# Mutations in a minibinder against GldH

The target was the gliding motility lipoprotein GldH from Lewinellaceae.

Target sequence: MSLRLTTGLPLLLALLSACGPEITFQEESDLGPAGWAYADSVAFTFPVTDTSARYDLVLSVTHTQDFPFQNFYTRLATHLPDGTVLTQPLSLQLADTFGDWYGECSGTECTADISLQTGTRFTQLGEHRLVVAQFSRQDPLEEVTGIGFRIVKREE

Starting binder sequence: NEQLDQYLETFLDEFREELKRNPDSPQETLEDFSRMFRTFLEQTLREQGGGKLSEEDKKLIEEMVERFRARMEEIIRQQ

In silico complex, binder last:
């Protein structure tokens, strides 16, 4: 007697997949094999259409397993629609104190997620631009291969 | 400038942490942090000035870097 009771399992898995977070913006920039120079900023341009919702802002860093430091330093500049520029230095921590990578590794590369803001609201509608530059000890900075940015909308 | 003073204090905090991690070469760490702070200030003021550094900006950067170096030397003396 063969029993065909497999139709319920695929539907259950589909329901679980539908409960994921809403990503409203996601872009990645590849850094070339010549390294990331001080003069080479990465920019992310995104529209804001809702100032009442809450968002998580996440920067991702892709680096090789040969990256020689536990962290590196960035300058984050946020250009608001009204022309205001908000600038802050940020150390991006890629490894713990034992030298173990925080990021998810696959082959020769690891990707670390760095939370910039959690549960924040935007104060202005319109086009925003996030500019990321490095100012670490090396020019160019080698072994960092990508910088990404995503915005995740929280449920109300 | 209040913003630049806040940056200076942030960089001093990071310098203290680096000395804990790597105490054997404090003068090399000082030179590294001097260059990093200079680079950060140049990037910030250039962006605020539409892609240019004025002569006033360059003078301000040198003053802030000299203050930062003096503060780092004092921290090293506390070791």
């Amino acid at each position: 007697m063969s029993l065909r009771l497999t139709t319920g399992l695929p539907l259950l898995l589909a329901l679980l997949s539908a409960c994921g977070p809403e990503i409203t913006f996601q872009e990645e920039s590849d850094l070339g094999p010549a390294g990331w120079a001080y003069a080479d900023s990465v920019a992310f341009t995104f529209p804001v259409t809702d100032t009442s919702a809450r968002y998580d802002l996440v920067l991702s860093v892709t680096h090789t397993q040969d990256f020689p430091f536990q962290n590196f330093y960035t300058r984050l500049a946020t250009h608001l629609p009204d022309g205001t520029v908000l600038t802050q230095p940020l150390s991006l921590q890629l490894a713990d104190t034992f030298g173990d990578w925080y990021g998810e590794c696959s082959g020769t590369e690891c990707t670390a997620d760095i939370s910039l803001q959690t549960g924040t609201r935007f104060t202005q509608l319109g086009e925003h631009r996030l500019v990321v530059a490095q100012f670490s000890r090396q020019d160019p900075l080698e072994e960092v291969t990508g910088i990404g940015f995503r915005i995740v909308k929280r449920e109300e | 400038n209040e913003q630049l003073d806040q940056y200076l204090e942030t960089f001093l905090d990071e310098f203290r942490e680096e000395l804990k991690r790597n105490p054997d070469s404090p003068q090399e760490t000082l030179e590294d942090f001097s260059r990093m702070f200079r680079t950060f200030l140049e990037q910030t003021l250039r962006e605020q000035g539409g892609g240019k550094l004025s002569e006033e900006d360059k003078k301000l950067i040198e003053e802030m870097v000299e203050r930062f170096r003096a503060r780092m030397e004092e921290i090293i003396r506390q070791q």

All structures and effects on binding described here were computed, and none was confirmed by experiment.

## F11Y+E14K+T39E

On the binder's first helix, F11 lay against target P89 and F135, and E14 hydrogen-bonded to target Y73. On the second, T39 touched target Y38 and F135. Mutating all three was predicted to weaken binding greatly relative to the starting design. No reliable pose emerged. Polar groups beside F135 may have been costly to bury, but no single mutation could be blamed.

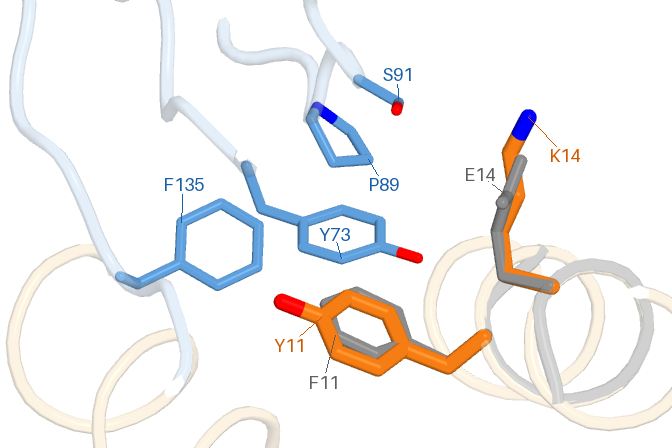
E14K and F11Y overlaid on the starting pose near target Y73, P89 and F135, with old side chains gray, new ones orange and target residues blue. Each close-up shows one of several predicted models, with close polar atoms joined by dashes; the text goes by what most predictions agree on, which may be fewer bonds.

## Q43R+E47Y

Binder Q43, on helix 2, hydrogen-bonded to target R75 and the backbone of Y38 and Q134, while binder E47 formed a salt bridge with R75 and a hydrogen bond to target H79. Predicted binding fell sharply, and the binder could not be placed with confidence. Adding a positive charge near R75 while removing its acidic partner may have caused repulsion.

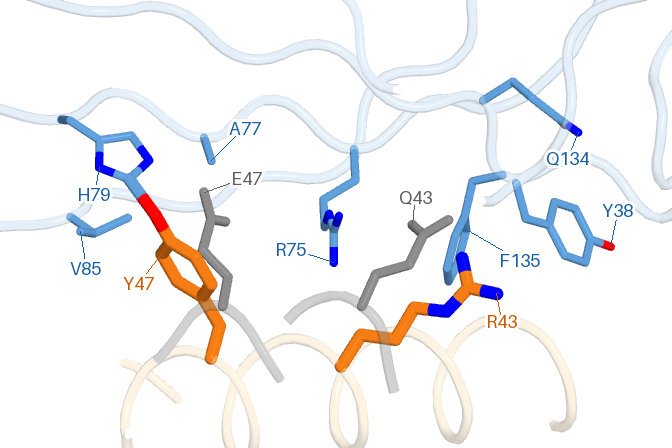
Q43R and E47Y with target Y38, R75, H79 and Q134.

## R35D+M36S

In helix 2, R35 hydrogen-bonded to target Y38 and the R137 backbone, and M36 rested on target Y73, F135 and S136. This pair was predicted to weaken binding severely. The pose was uncertain, though aspartate probably lacked arginine's reach, and serine would cover little of the aromatic surface.

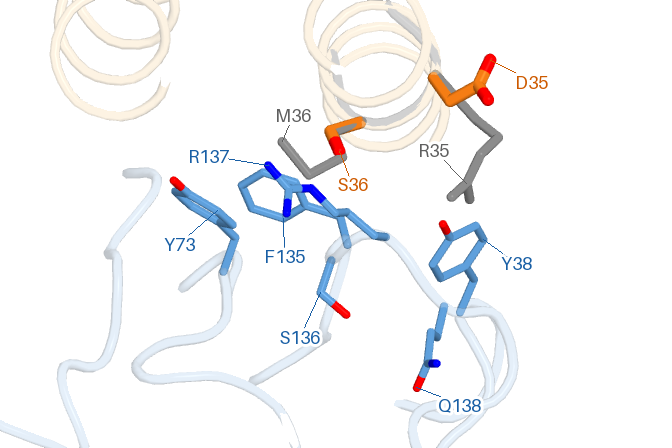
R35D and M36S overlaid on the starting pose beside target Y38, Y73, F135 and R137.

## T39V

Binder T39 sat against the rings of target Y38 and F135. Valine was predicted to strengthen binding, and this variant became the working design. V39 touched the same rings, although binder D32 lost its contact with target R137, and binder F40 with target Q88. Exchanging a hydroxyl for a methyl group preserved the shape and likely suited the nonpolar surroundings better.

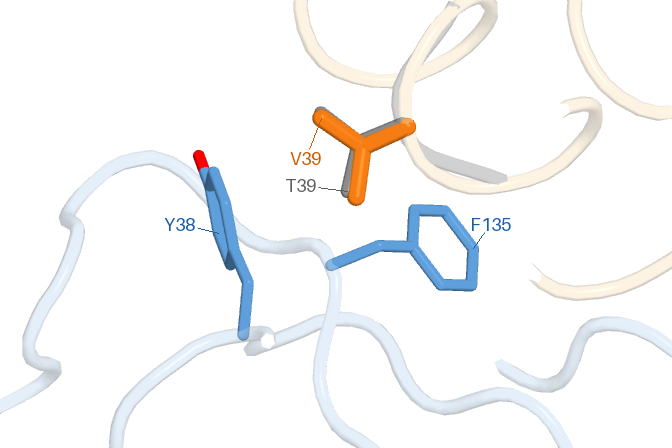
T39V beside target Y38 and F135.

## Y7W+M36L+F40S

Y7, on helix 1, hydrogen-bonded to the target's T87 backbone and touched P89. Binder M36 covered target Y73 and F135 through R137, while binder F40 met target R75, T87, P89 and F135. The variant was predicted to bind far more weakly than the working design. The pose shifted, leaving W7 on T87, L36 on Y73 and F135, and S40 almost out of reach. Losing the central phenyl ring was a plausible cause, though it was not tested alone.

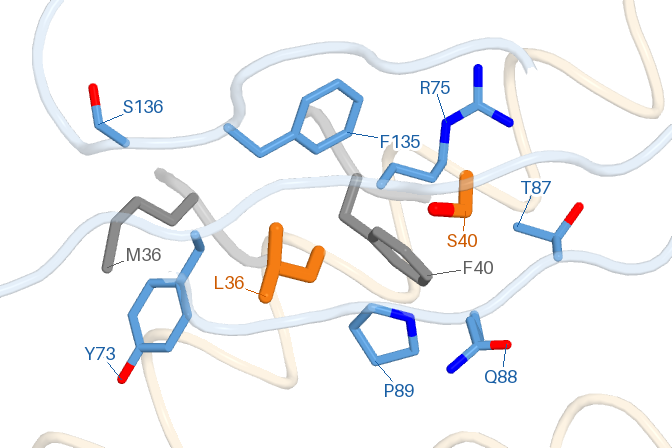
M36L and F40S among target Y73, R75, P89 and F135.

## Y7R+E14L

Binder Y7 engaged target T87 and P89, and binder E14 hydrogen-bonded to target N71 and Y73. Together, these mutations weakened predicted binding. R7 kept the bond to the T87 backbone but left P89, while L14 lay on Y73 without hydrogen bonds. The missing ring over the proline may have contributed.

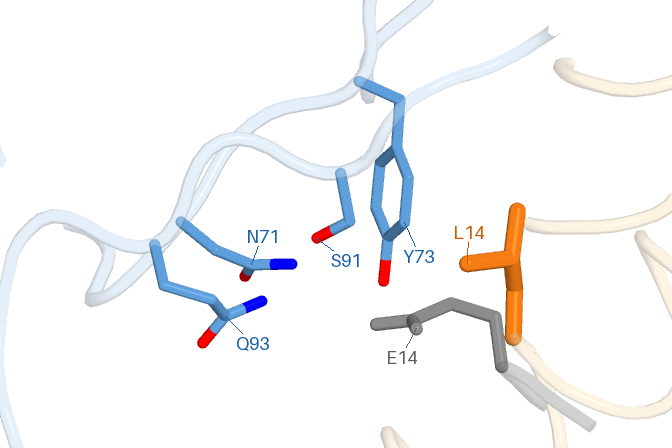
E14L near target N71, Y73, S91 and Q93.

## Y7W+F11I

Both binder residues leaned on target P89, with Y7 also bonding to the T87 backbone and F11 reaching F135. Binding was predicted to strengthen, and both mutations entered the working design. W7 retained tyrosine's contacts and added packing against T87, while I11 kept phenylalanine's partners. Binder T10 also reached P89, and binder D32 regained its salt bridge with target R137. The larger ring and smaller neighbour may have fitted well together, but their effects were not separated.

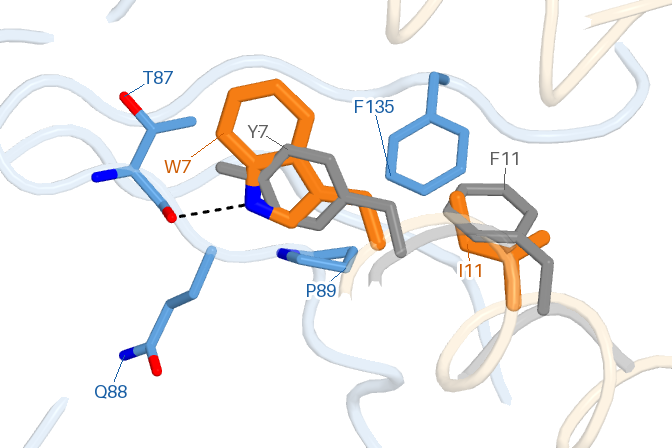
Y7W and F11I against target T87, Q88, P89 and F135.

## R35I

Binder R35 donated a hydrogen bond to the backbone of target R137. Isoleucine was predicted to weaken binding. It only grazed target Y38, and the salt bridge from binder E18 to R137 also disappeared. The position apparently benefited from a long side chain able to donate hydrogen bonds.

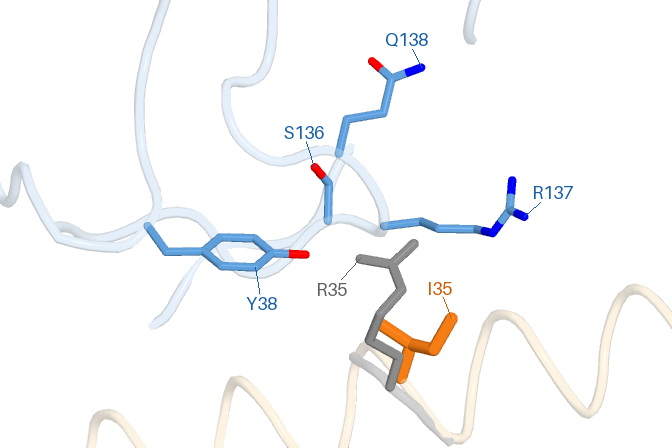
R35I near target Y38, S136, R137 and Q138.

## E14G+R35I+M36Y

Binder E14 and M36 both touched target Y73, with M36 extending across F135 through R137, and binder R35 bonded to the R137 backbone. The computed loss of binding was large. Y36 kept methionine's partners, but G14 and I35 scarcely met the target. R35I had already been unfavorable alone, and a helix-destabilizing glycine or crowding by tyrosine could have added to the cost.

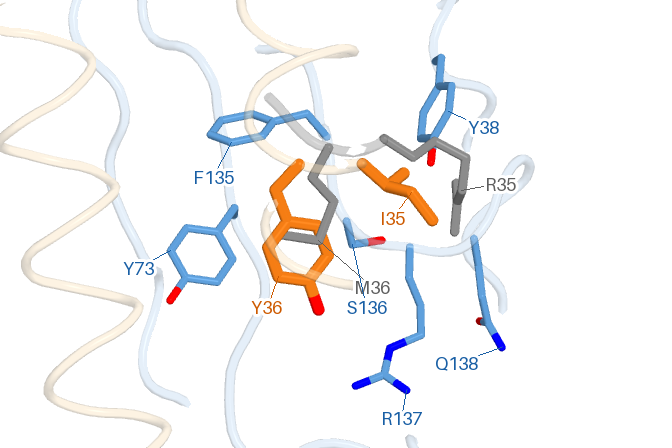
R35I and M36Y with target Y38, Y73, F135 and R137.

## I11Q+T44I

Binder I11 contacted target P89 and F135, and T44 on helix 2 hydrogen-bonded to target R75. Much weaker binding was predicted for this variant, which had no dependable pose. Glutamine may have been too polar for its site, and isoleucine lacked the hydroxyl that had engaged R75.

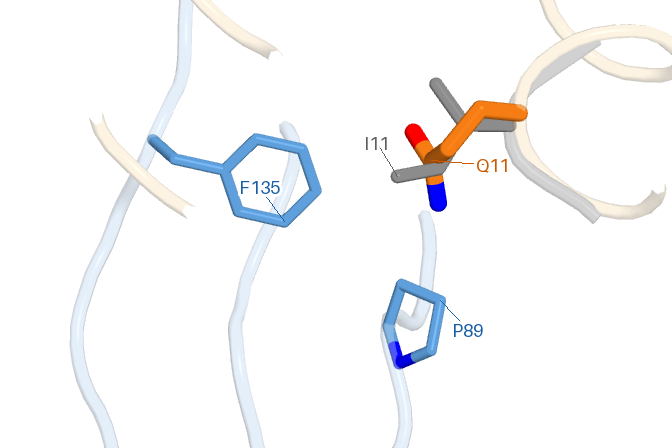
I11Q superimposed on the working design's pose beside target P89 and F135.

## V39M

Binder V39 nestled against target Y38 and F135. Methionine was predicted to weaken binding greatly. It touched only Y38, and neighbouring binder Q43 lost its bonds to the backbone of target Y38 and Q134. Being nonpolar was evidently not enough here, and the site seemed to require a compact side chain.

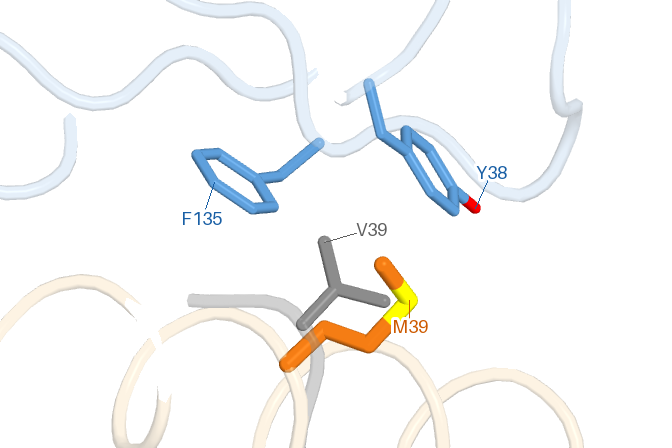
V39M next to target Y38 and F135.

## Q3N+D32I

Q3, early in helix 1, only brushed target T87, whereas D32 on helix 2 formed a salt bridge with target R137. Modelled binding dropped steeply, with no trustworthy placement of the binder. Loss of the charge pair was at best a partial explanation, since the favorable T39V variant had also lacked that bridge.

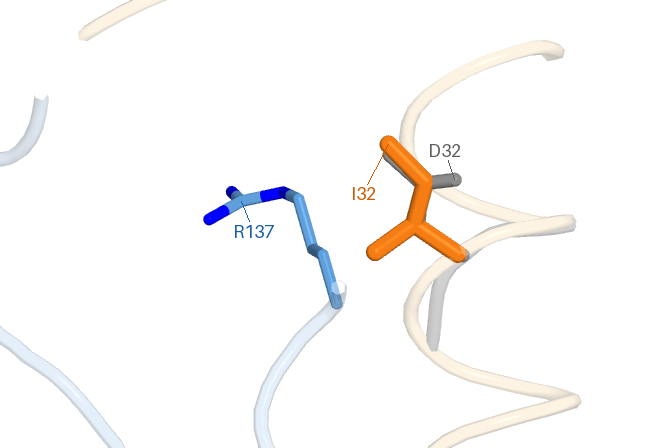
D32I superimposed on the working design's pose near target R137.

## E14F+S25K+Q43M

Binder E14 rested on target Y73, and the binder's loop residue S25 had no lasting target contact. Binder Q43 touched target R75 and bonded to the backbone of Y38 and Q134. The combination was predicted to strengthen binding, and all three mutations were carried forward.

F14 spread across target Y73, P89, L90 and S91, while M43 lay against target Y38, R75, A133 and F135. Binder R21 gained a hydrogen bond to target N71, and K25 found no steady partner. Broader nonpolar packing probably outweighed the lost backbone bonds, although the gain could not be assigned to any one mutation.

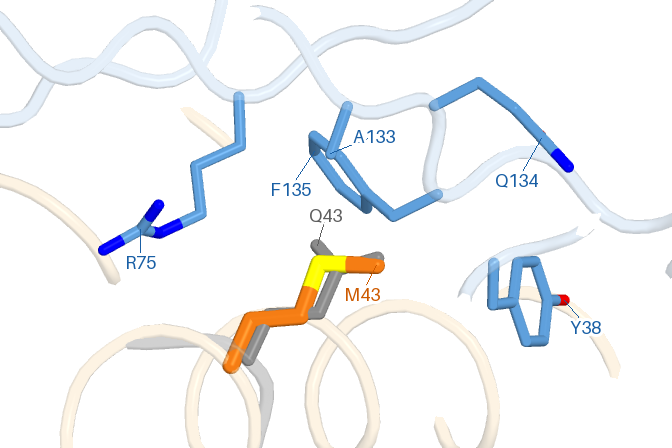
Q43M among target Y38, R75, A133, Q134 and F135.

## M36G+F40T

Binder M36 and F40 met at target F135, the former also covering Y73, S136 and R137, the latter R75 and T87 through P89. Shrinking both was predicted to weaken binding drastically. G36 made almost no contact, T40 retained only R75 and F135, and binder V39 and M43 came away from F135. The larger side chains likely supported their neighbours' packing as well as their own.

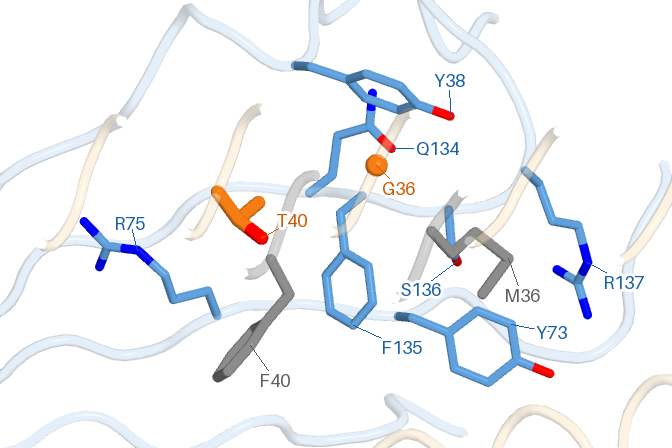
M36G and F40T facing target Y73, R75, F135 and S136.

## E18Q+M36T

E18, on helix 1, formed a salt bridge with target R137, which binder M36 also touched along with Y73, F135 and S136. The prediction was for far weaker binding, and the pose was unresolved. Neutralizing the acid while shortening the methionine may have loosened the hold on this target loop.

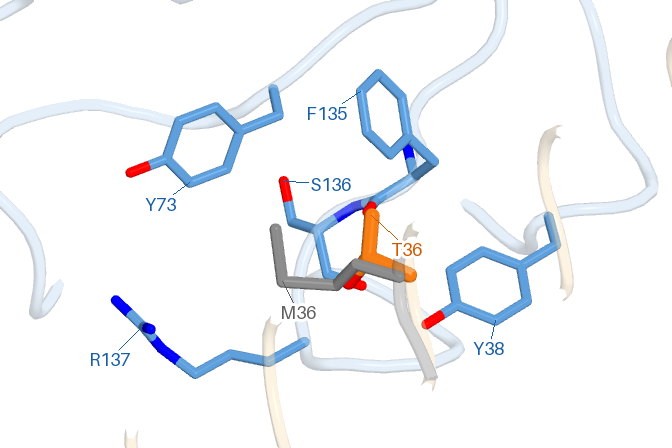
M36T overlaid on the working design's pose near target Y73, F135, S136 and R137.

## R21Y

R21, late in helix 1, hydrogen-bonded to target N71 and Y73. Tyrosine left predicted binding essentially unchanged and was not kept. It lay against target T97 instead, while binder E18 picked up a hydrogen bond to Y73. These contacts may have offset the lost ones.

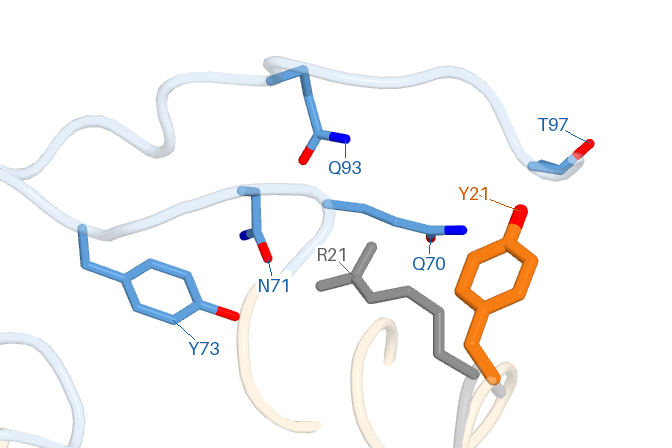
R21Y with target N71, Y73, Q93 and T97.

## Q3N+T10F+D32Y

Binder Q3 skimmed target T87, while binder T10 and D32 touched target P89 and R137, respectively. A large weakening of binding was predicted. N3 had no steady contact, F10 stayed on P89, and Y32 met target Y73, S136 and R137 and bonded to the F135 backbone. However, binder W7, I11 and M36 lost touch with target P89, F135 and S136, respectively. The added rings may have displaced more useful packing.

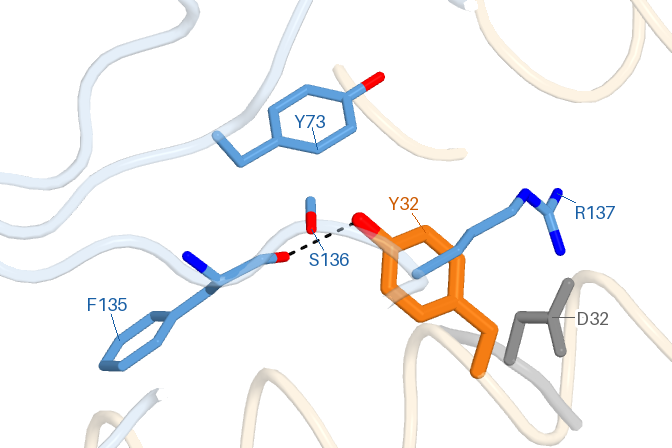
D32Y beside target Y73, F135, S136 and R137.

## E47Q

Binder E47 paired with the charge of target R75 and hydrogen-bonded to H79. Predicted binding held about level with glutamine, and the working design retained E47. Q47 gave up both interactions and rested on target V85, suggesting that this salt bridge was dispensable.

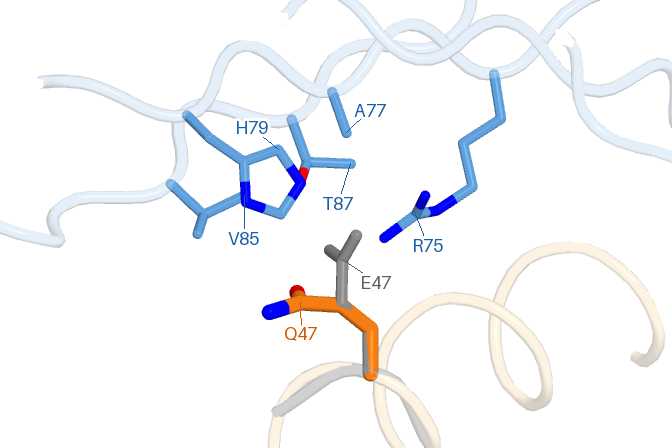
E47Q near target R75, H79 and V85.

## W7F

Binder W7 covered target T87 and P89 and hydrogen-bonded to the T87 backbone. Phenylalanine made no appreciable difference to predicted binding, so W7 stayed. F7 touched both residues without the hydrogen bond, and binder F40 lost contact with T87. Aromatic packing seemed to matter more here than the bond.

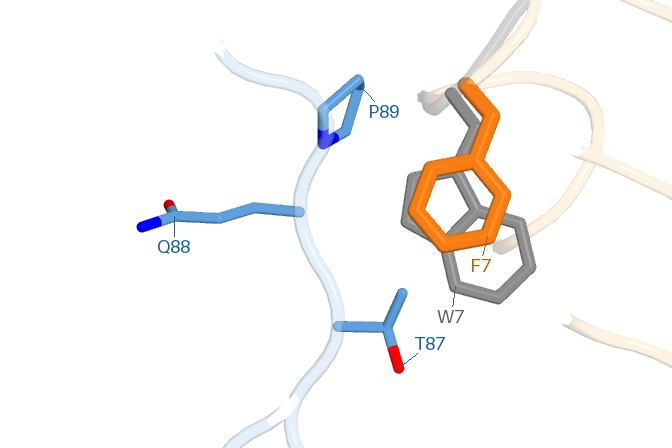
W7F against target T87, Q88 and P89.

## The final design: Y7W+F11I+E14F+S25K+T39V+Q43M

The best design overall was the one reached with E14F+S25K+Q43M. It was predicted to bind far more strongly than the starting design, and its interface was modelled with confidence.

Final binder sequence: NEQLDQWLETILDFFREELKRNPDKPQETLEDFSRMFRVFLEMTLREQGGGKLSEEDKKLIEEMVERFRARMEEIIRQQ

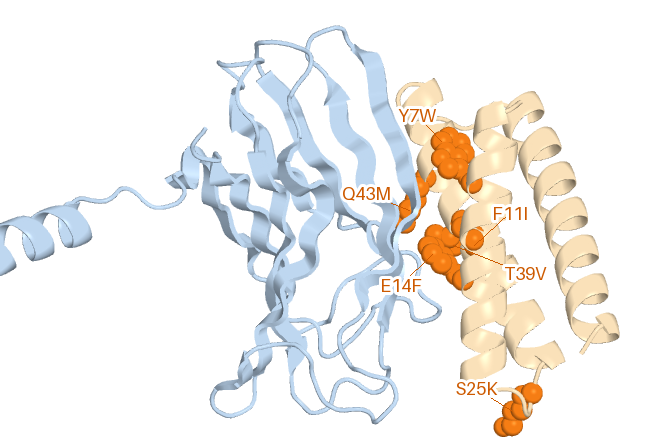
The whole final complex, with the target pale blue, the binder pale orange and side chains that differ from the start shown as orange spheres.

## What the predictions favored against GldH

The predictions favored a nonpolar binder face over target Y38, Y73, P89 and F135. On helix 2, that meant methionine at 36, a phenyl ring at 40 and a compact valine at 39. Every variant that altered 36 or 40 fared much worse, though each carried several mutations. On helix 1, either tryptophan or phenylalanine served at 7. Binder I11, F14 and M43 extended the nonpolar face, each having arrived as part of a favorable combination.

Around this core, the predictions favored keeping binder R35 as a long hydrogen-bond donor to the target's R137 backbone. Binder E18 and D32 beside R137, and T44 beside target R75, were retained but never tested alone, whereas positions 21 and 47 each tolerated a substitution. The predictions argued most directly against a long side chain at 39 and a short nonpolar one at 35. With less certainty, they also disfavored small residues at 36 and 40, polar groups at 11, a positive charge facing target R75, and added bulk at 10 and 32.